The surface this binder covers is a patch of leucines, isoleucines and valines, spread over helices and loops and dotted with acidic side chains. It belongs to a DUF3173 domain-containing protein from Bacillota, and the binder is a 124-residue nanobody. Every structure and outcome here comes from computation, not from measurement.

Target sequence: MLIVTKEDLMNLGYGKYQAEDIIRKAKAVMVSKGYAYYLNKRLGRVPVGAVESVLGIELESIAKEVETVG

Starting nanobody: EVQLVESGGGVVQPGRSLRLSCAASGFSISRSLMHWVRQAPGKGLEWIGNIANPEFINYNPSLKSLVTISRDDSTNTLYLQMNSLRAEDTAIYYCAKALLYFERGRLIGIMAYWGKGTLVTVSS

The two are predicted to dock like this:
Amino acid sequence: MLIVTKEDLMNLGYGKYQAEDIIRKAKAVMVSKGYAYYLNKRLGRVPVGAVESVLGIELESIAKEVETVG
Amino acid sequence: EVQLVESGGGVVQPGRSLRLSCAASGFSISRSLMHWVRQAPGKGLEWIGNIANPEFINYNPSLKSLVTISRDDSTNTLYLQMNSLRAEDTAIYYCAKALLYFERGRLIGIMAYWGKGTLVTVSS
């Protein structure tokens, strides 16, 4: 599951408060789907799908396999 | 095929307003992070702002009071409204589509697709 944080959103150009607002709304999306884990007010990590729902955009994803550590 | 065509540029007098258009094809702007950027003669690129949807529009703080970004999803067209134009607003204006992806668990956004630009000249 790909995860988005406030810092990721700020790197896209959102201000601190906008990024926090997006995270809050993404948590609300997850709660509405039955995931009570996202009621945690200190939680700052949300699934990319919830962020897509808040922003109305599609994110292109590049799946990176975990490389074997030698 | 992603294509972006800016229009609406030209010569305008200081103090006037101008609206630029960006016609998009090959993708839906309603589902994309779209940017406006400008480049004044002899200067680097200056980011103007972006739009994800009407509730999430972000502006360069130095330009925030002078510009408005909007879009028309039915015509797949992005707009930049500029007011109280000054000589320093003379620039080539570009629209761009972001490519957003994950790299090593971090969300990365780049302005991957650009139009050819439209020239705005603010002169008496």

Residues are numbered sequentially along each chain, not by an antibody scheme. Every replacement is in the binder, and each mutant is compared with the parent sequence, the best design up to that point.

E103Q removes the charge from a CDR3 glutamate that only grazes the target's K64. If this mutant were built, would it beat the parent sequence at binding?

Prediction: Probably not; they would be even. The glutamine finds no lasting partner, and the charge seems to have mattered little. E103 stays.

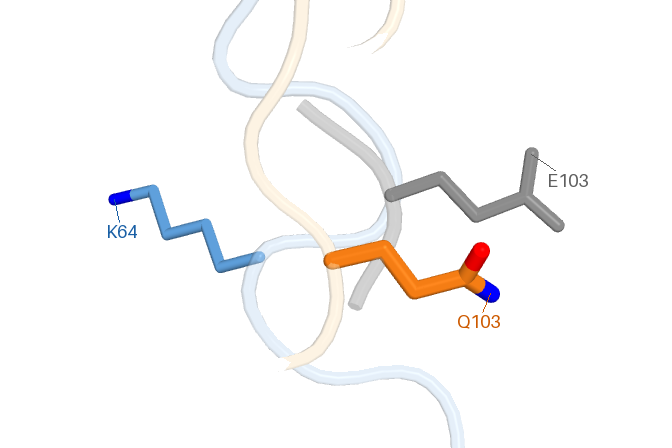
E103Q near target K64, with the old side chain in gray, the new one in orange and the target in blue. In every panel, a dashed line is a polar contact in that particular model; the text counts only contacts that most of the models share.

In CDR2, the small A52 rests against the target's L55. After A52K, how well does the nanobody bind?

Prediction: Probably less well than before. The mutant cannot be placed reliably on the target. A long, charged lysine is plausibly a poor fit where a methyl group meets a leucine, and the alanine is kept.

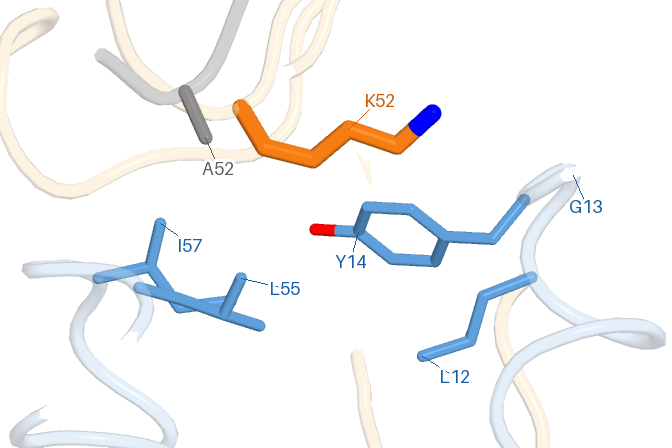
A52K with target L12, G13, Y14, L55 and I57.

R106 in CDR3 forms a salt bridge with the target's D8. Plainly put, does R106L help or harm binding?

Prediction: Neither, really. Leucine only brushes D8, so the salt bridge appears dispensable. The parent sequence is unchanged.

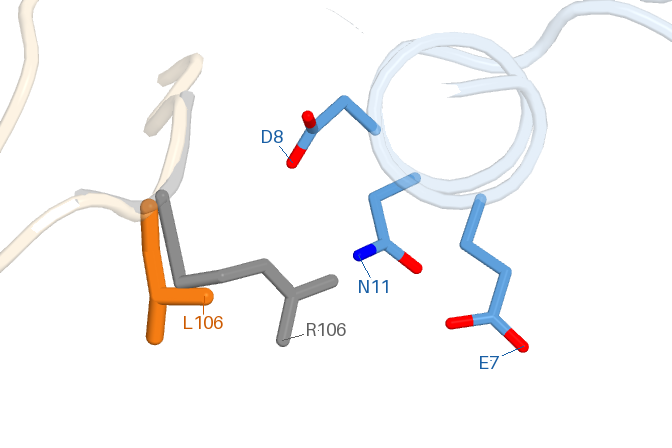
R106L with target E7, D8 and N11.

P54 in CDR2 has no steady contact with the target. True or false: the P54T mutant binds less tightly than the parent sequence?

Prediction: False; modelled binding is roughly equal. Threonine also stays clear of the target, while the binder's E55 comes near the like-charged target D21 at no evident net cost. The parent sequence stands.

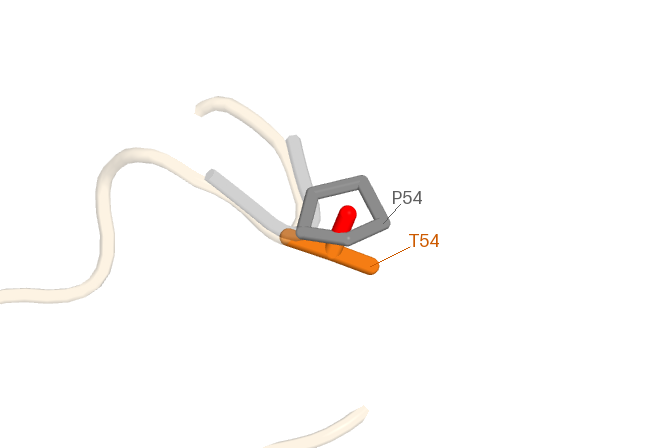
P54T, with no target residue close enough to draw.

L107 in CDR3 lies against the target's V4, D8 and L12. Is L107Y a gain-of-affinity replacement?

Prediction: No, it is expected to reduce affinity. No trustworthy bound arrangement emerges, but tyrosine's polar hydroxyl may be unwelcome on this largely nonpolar patch. Leucine stays.

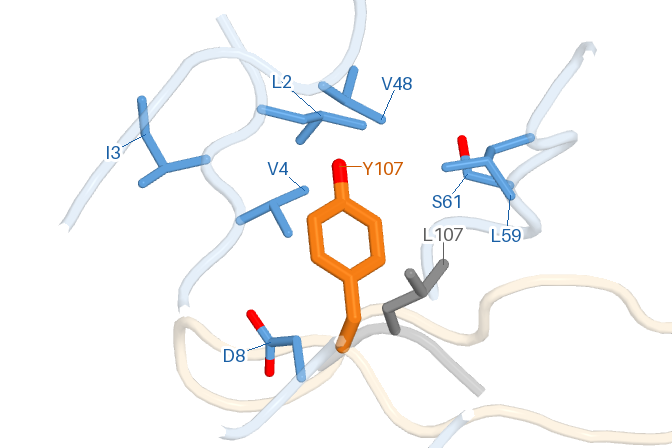
L107Y with target L2, I3, V4, D8, V48, L59 and S61.

L107W puts tryptophan in place of that same leucine, beside target V4, D8 and L12. Should it be a priority when choosing binders to make?

Prediction: There is no particular reason; computed binding is unchanged. Tryptophan spreads across the target's L2, V4, D8, V48 and L59, with hydrogen bonds to the backbone of I3 and from its own backbone to D8. Meanwhile, binder L100 loses target L12, and binder F102 loses target I3 and V48. The site seems to accept bulk, but at the neighbors' expense, and the replacement is not kept.

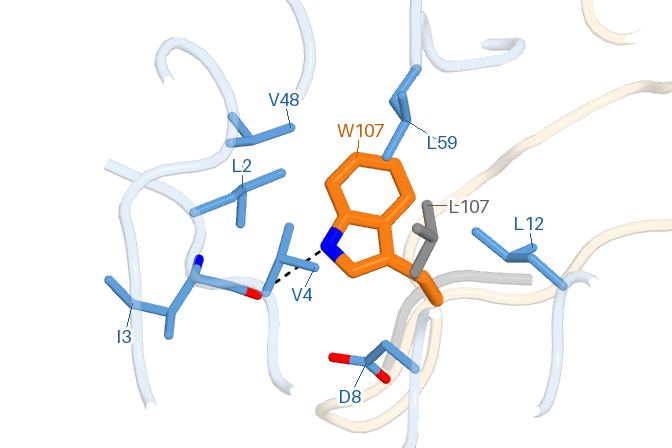
L107W with target L2, I3, V4, D8, L12, V48 and L59.

L100 in CDR3 nestles against the target's L12 and L59 and shares a backbone hydrogen bond with its E60. Would an L100I mutant outdo the parent sequence?

Prediction: Probably not; expect a tie. Isoleucine touches both leucines, though the backbone bond disappears and binder E55 approaches target D21. Preserving the hydrophobic contact may be enough to break even. The parent sequence carries on.

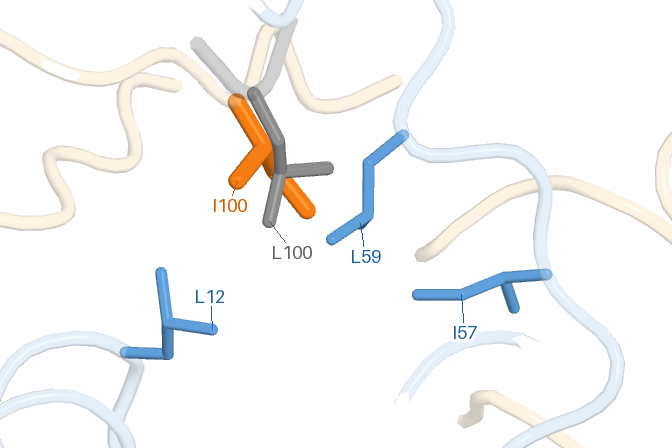
L100I with target L12, I57 and L59.

L107D swaps the leucine that touches target V4, D8 and L12 for aspartate. How well does the nanobody bind afterward?

Prediction: Probably less well than before. Its position on the target becomes uncertain. A carboxylate is costly to bury among hydrophobic side chains, and the target's D8 may repel it too. The mutant is set aside.

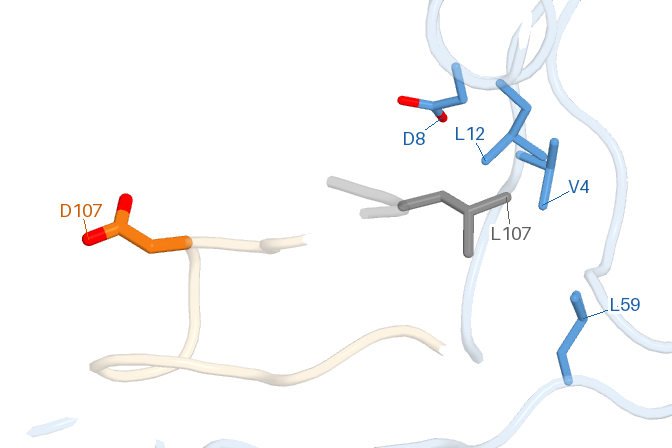
L107D laid onto the pose of the parent sequence, with target V4, D8, L12 and L59.

L100F brings an aromatic ring to the position where leucine meets target L12 and L59 and bonds to the E60 backbone. Does it help or harm?

Prediction: It should help. Phenylalanine keeps both leucines and adds the target's I57, while its backbone now bonds to target S61 and I62. Binder L99 shifts from target E60 to S61, binder I57 loses its bond to target Q18, and binder F102 leaves target I3. The broader ring probably covers the hydrophobic patch more fully. L100F joins the parent sequence.

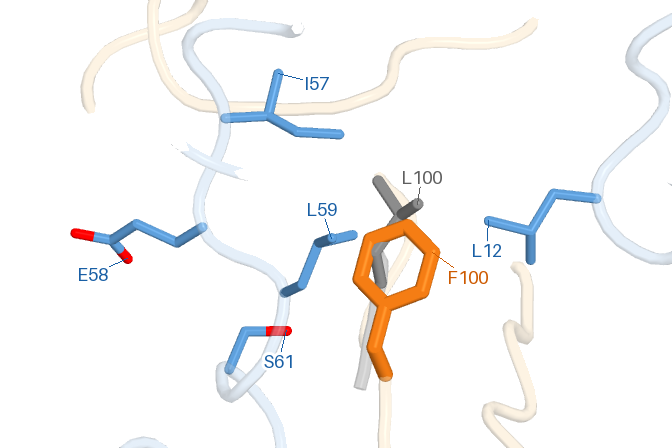
L100F with target L12, I57, E58, L59 and S61.

S30 in CDR1 just skims the target's G56. True or false: S30K loosens binding relative to the parent sequence?

Prediction: False; the two are expected to bind about equally. Lysine makes only glancing contact with target G56 and I57, apparently too little to matter. Serine remains.

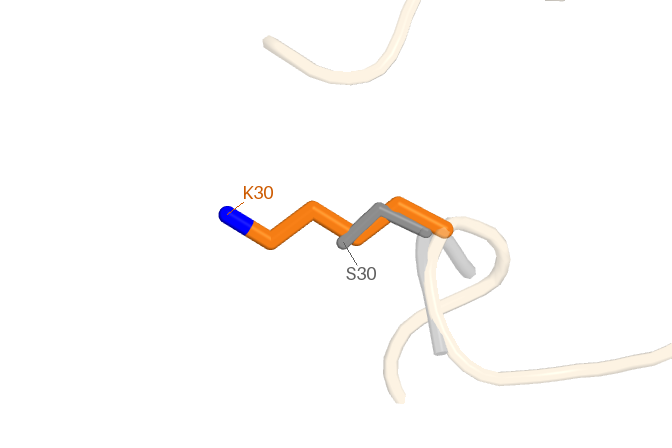
S30K, with no target residue near enough to show.

S30T adds a methyl group to that serine at the edge of target G56. Does this replacement gain affinity?

Prediction: No, predicted affinity is unchanged. Threonine lightly touches target G56 and I57, and binder L107 loses a contact with target L59. Position 30 looks peripheral, and the parent sequence is retained.

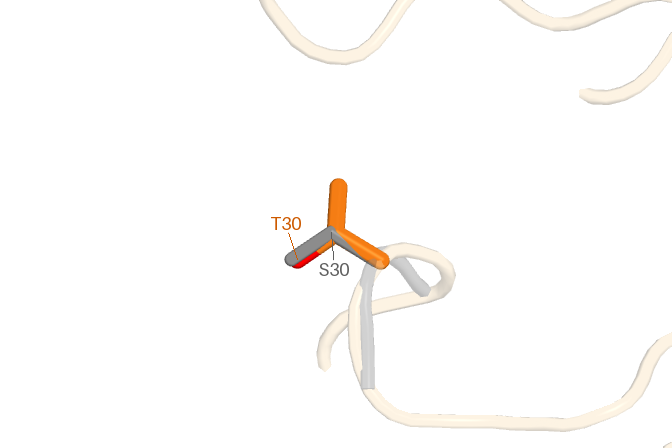
S30T, with no target residue in drawing range.

S32, also in CDR1, has a faint contact with the target's I57. Should S32R be prioritized?

Prediction: No, move it down the list; computed binding falls. Arginine forms salt bridges with the target's E58 and E60, so the contacts do not explain the loss. The cost of desolvating and immobilizing a long side chain may outweigh them. S32 stays.

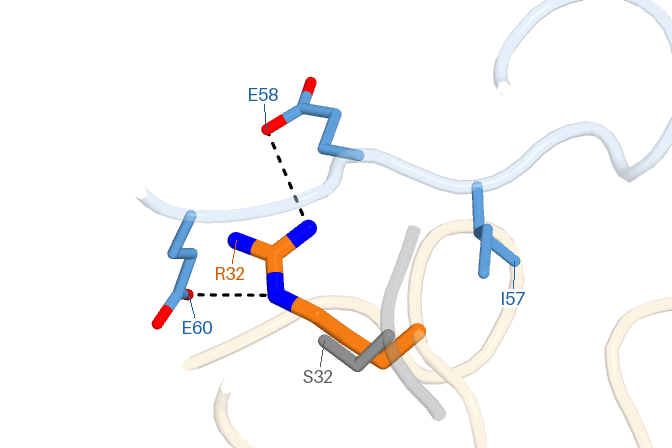
S32R with target I57, E58 and E60.

The binder's own I57, in CDR2, hardly reaches the target's Q18. If I57N were built, would it bind better than the parent sequence?

Prediction: Probably not; they would finish level. The asparagine's backbone bonds to Q18, and binder N50 bonds to the backbone of target L12. However, binder N53 loses its bond to target L55, and binder L99 leaves target S61. These changes may cancel, and isoleucine is kept.

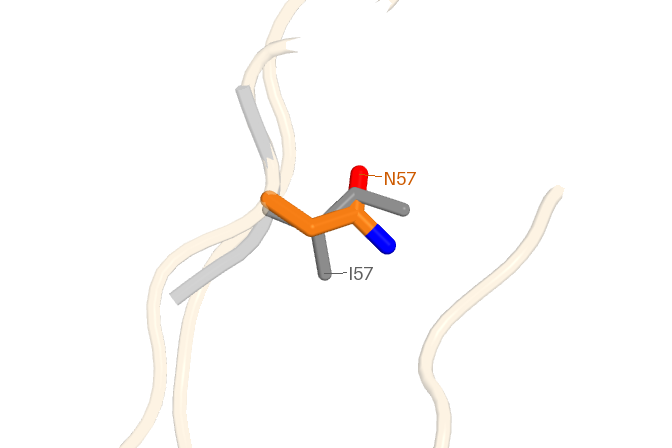
Binder replacement I57N, with no target residue close enough to draw.

A98 in CDR3 makes marginal contact with the target's S61. After A98S, how well does the nanobody bind?

Prediction: Probably better than before. The contacts offer no explanation, since serine has no steady partner on the target and binder L99 loses its packing against S61. An effect on the loop's shape is possible. A98S is carried forward alongside L100F.

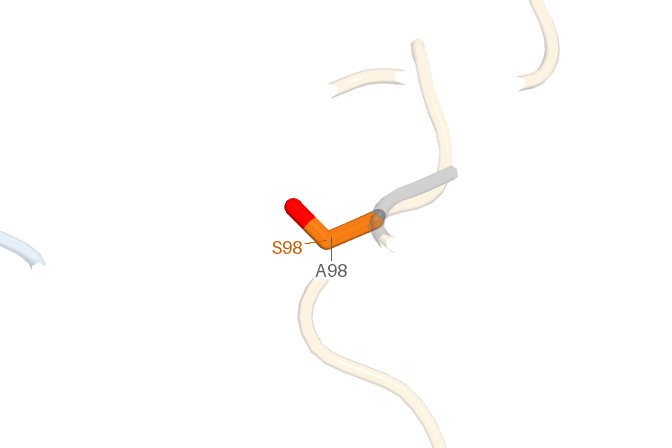
A98S, with no target residue near enough to show.

The binder's F100 covers target L12, I57 and L59, and its backbone bonds to target S61 and I62. Does F100I help or harm binding?

Prediction: It is expected to harm it greatly. Isoleucine holds the two leucines but misses target I57, and its backbone pairs with target E60 instead. Binder A52 also loses target I57, and binder N58 loses target Y14. This suggests that the ring helps seat CDR2 as well as CDR3. Phenylalanine stays.

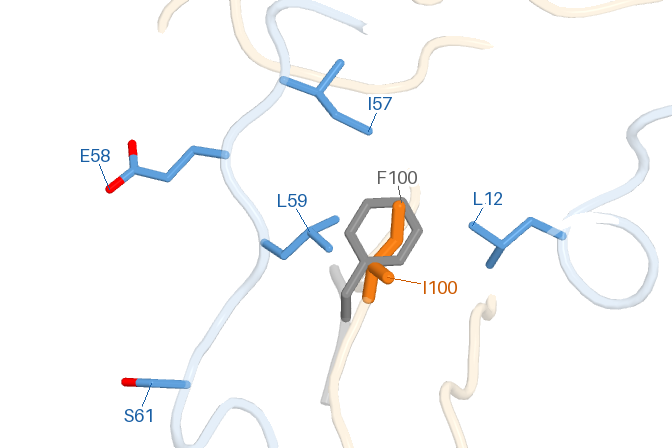
F100I with target L12, I57, E58, L59 and S61.

P54T and N58A come together in CDR2. P54 has no steady contact, while N58 leans on the target's Y14 and hydrogen-bonds to its Q18 and the backbone of its G13. True or false: this double mutant binds less tightly than the parent sequence?

Prediction: False; it is predicted to bind far more tightly. T54 stays off the target, and A58 keeps Y14 while giving up the hydrogen bonds. The binder's framework W47 now meets target G13, and binder F56 reaches target K25, although binder E55 nears the like-charged D21. A smaller residue at 58 may let the surfaces settle closer. P54T alone is neutral in an earlier background, but N58A is never tested alone, so the credit belongs to the pair. Both are kept.

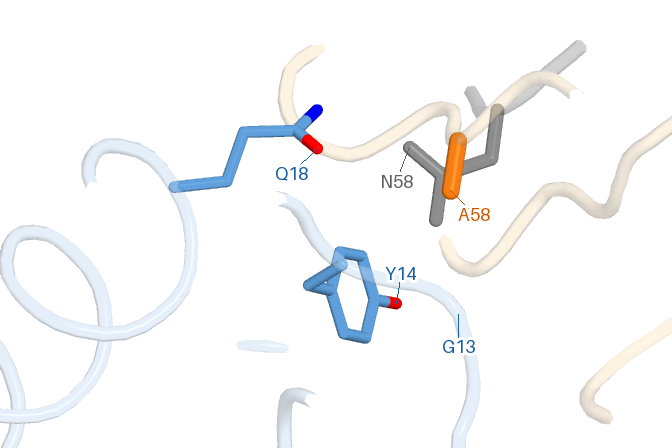
N58A with target G13, Y14 and Q18.

The best design overall carries P54T, N58A, A98S and L100F. It is predicted to bind far better than the starting nanobody, and its interface is modelled with confidence.

Final sequence: EVQLVESGGGVVQPGRSLRLSCAASGFSISRSLMHWVRQAPGKGLEWIGNIANTEFIAYNPSLKSLVTISRDDSTNTLYLQMNSLRAEDTAIYYCAKSLFYFERGRLIGIMAYWGKGTLVTVSS

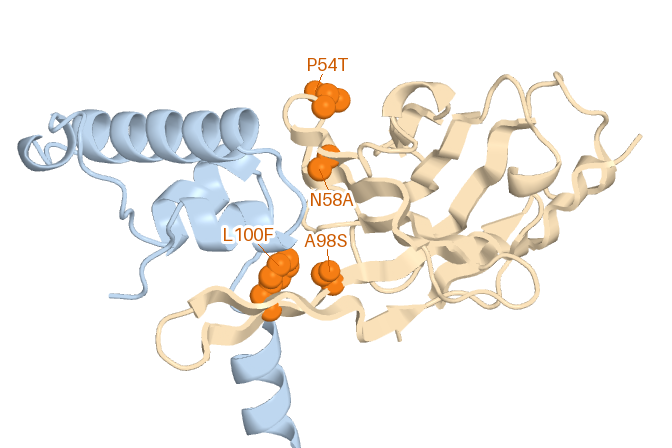
The whole final complex, with the target in pale blue, the binder in pale orange and the side chains that differ from the start as orange spheres.

For this target, the predictions favor hydrophobic packing held in place by hydrogen bonds to the backbone. In CDR3, that means phenylalanine at 100 over target L12 and L59, a nonpolar residue at 107, and F102 against target L2 and V48, with binder L99, Y101 and I110 gathered around target I62. In CDR2, they favor a small residue at 52 and alanine at 58 paired with threonine at 54, while the aromatic F56 spans target Y14, I22, V54 and L55. Binder R31, N50 and N53 bond to the target's backbone, though these, like F56 and F102, are never varied. Serine is preferred to alanine at 98, for reasons the contacts do not reveal.

The predictions argue against lysine at 52, tyrosine or aspartate at 107, and giving up the ring at 100. They also offer little reward for chasing the target's acidic side chains: the salt bridge from binder R106 can go without apparent cost, and arginine at 32 makes new ones yet lowers predicted binding.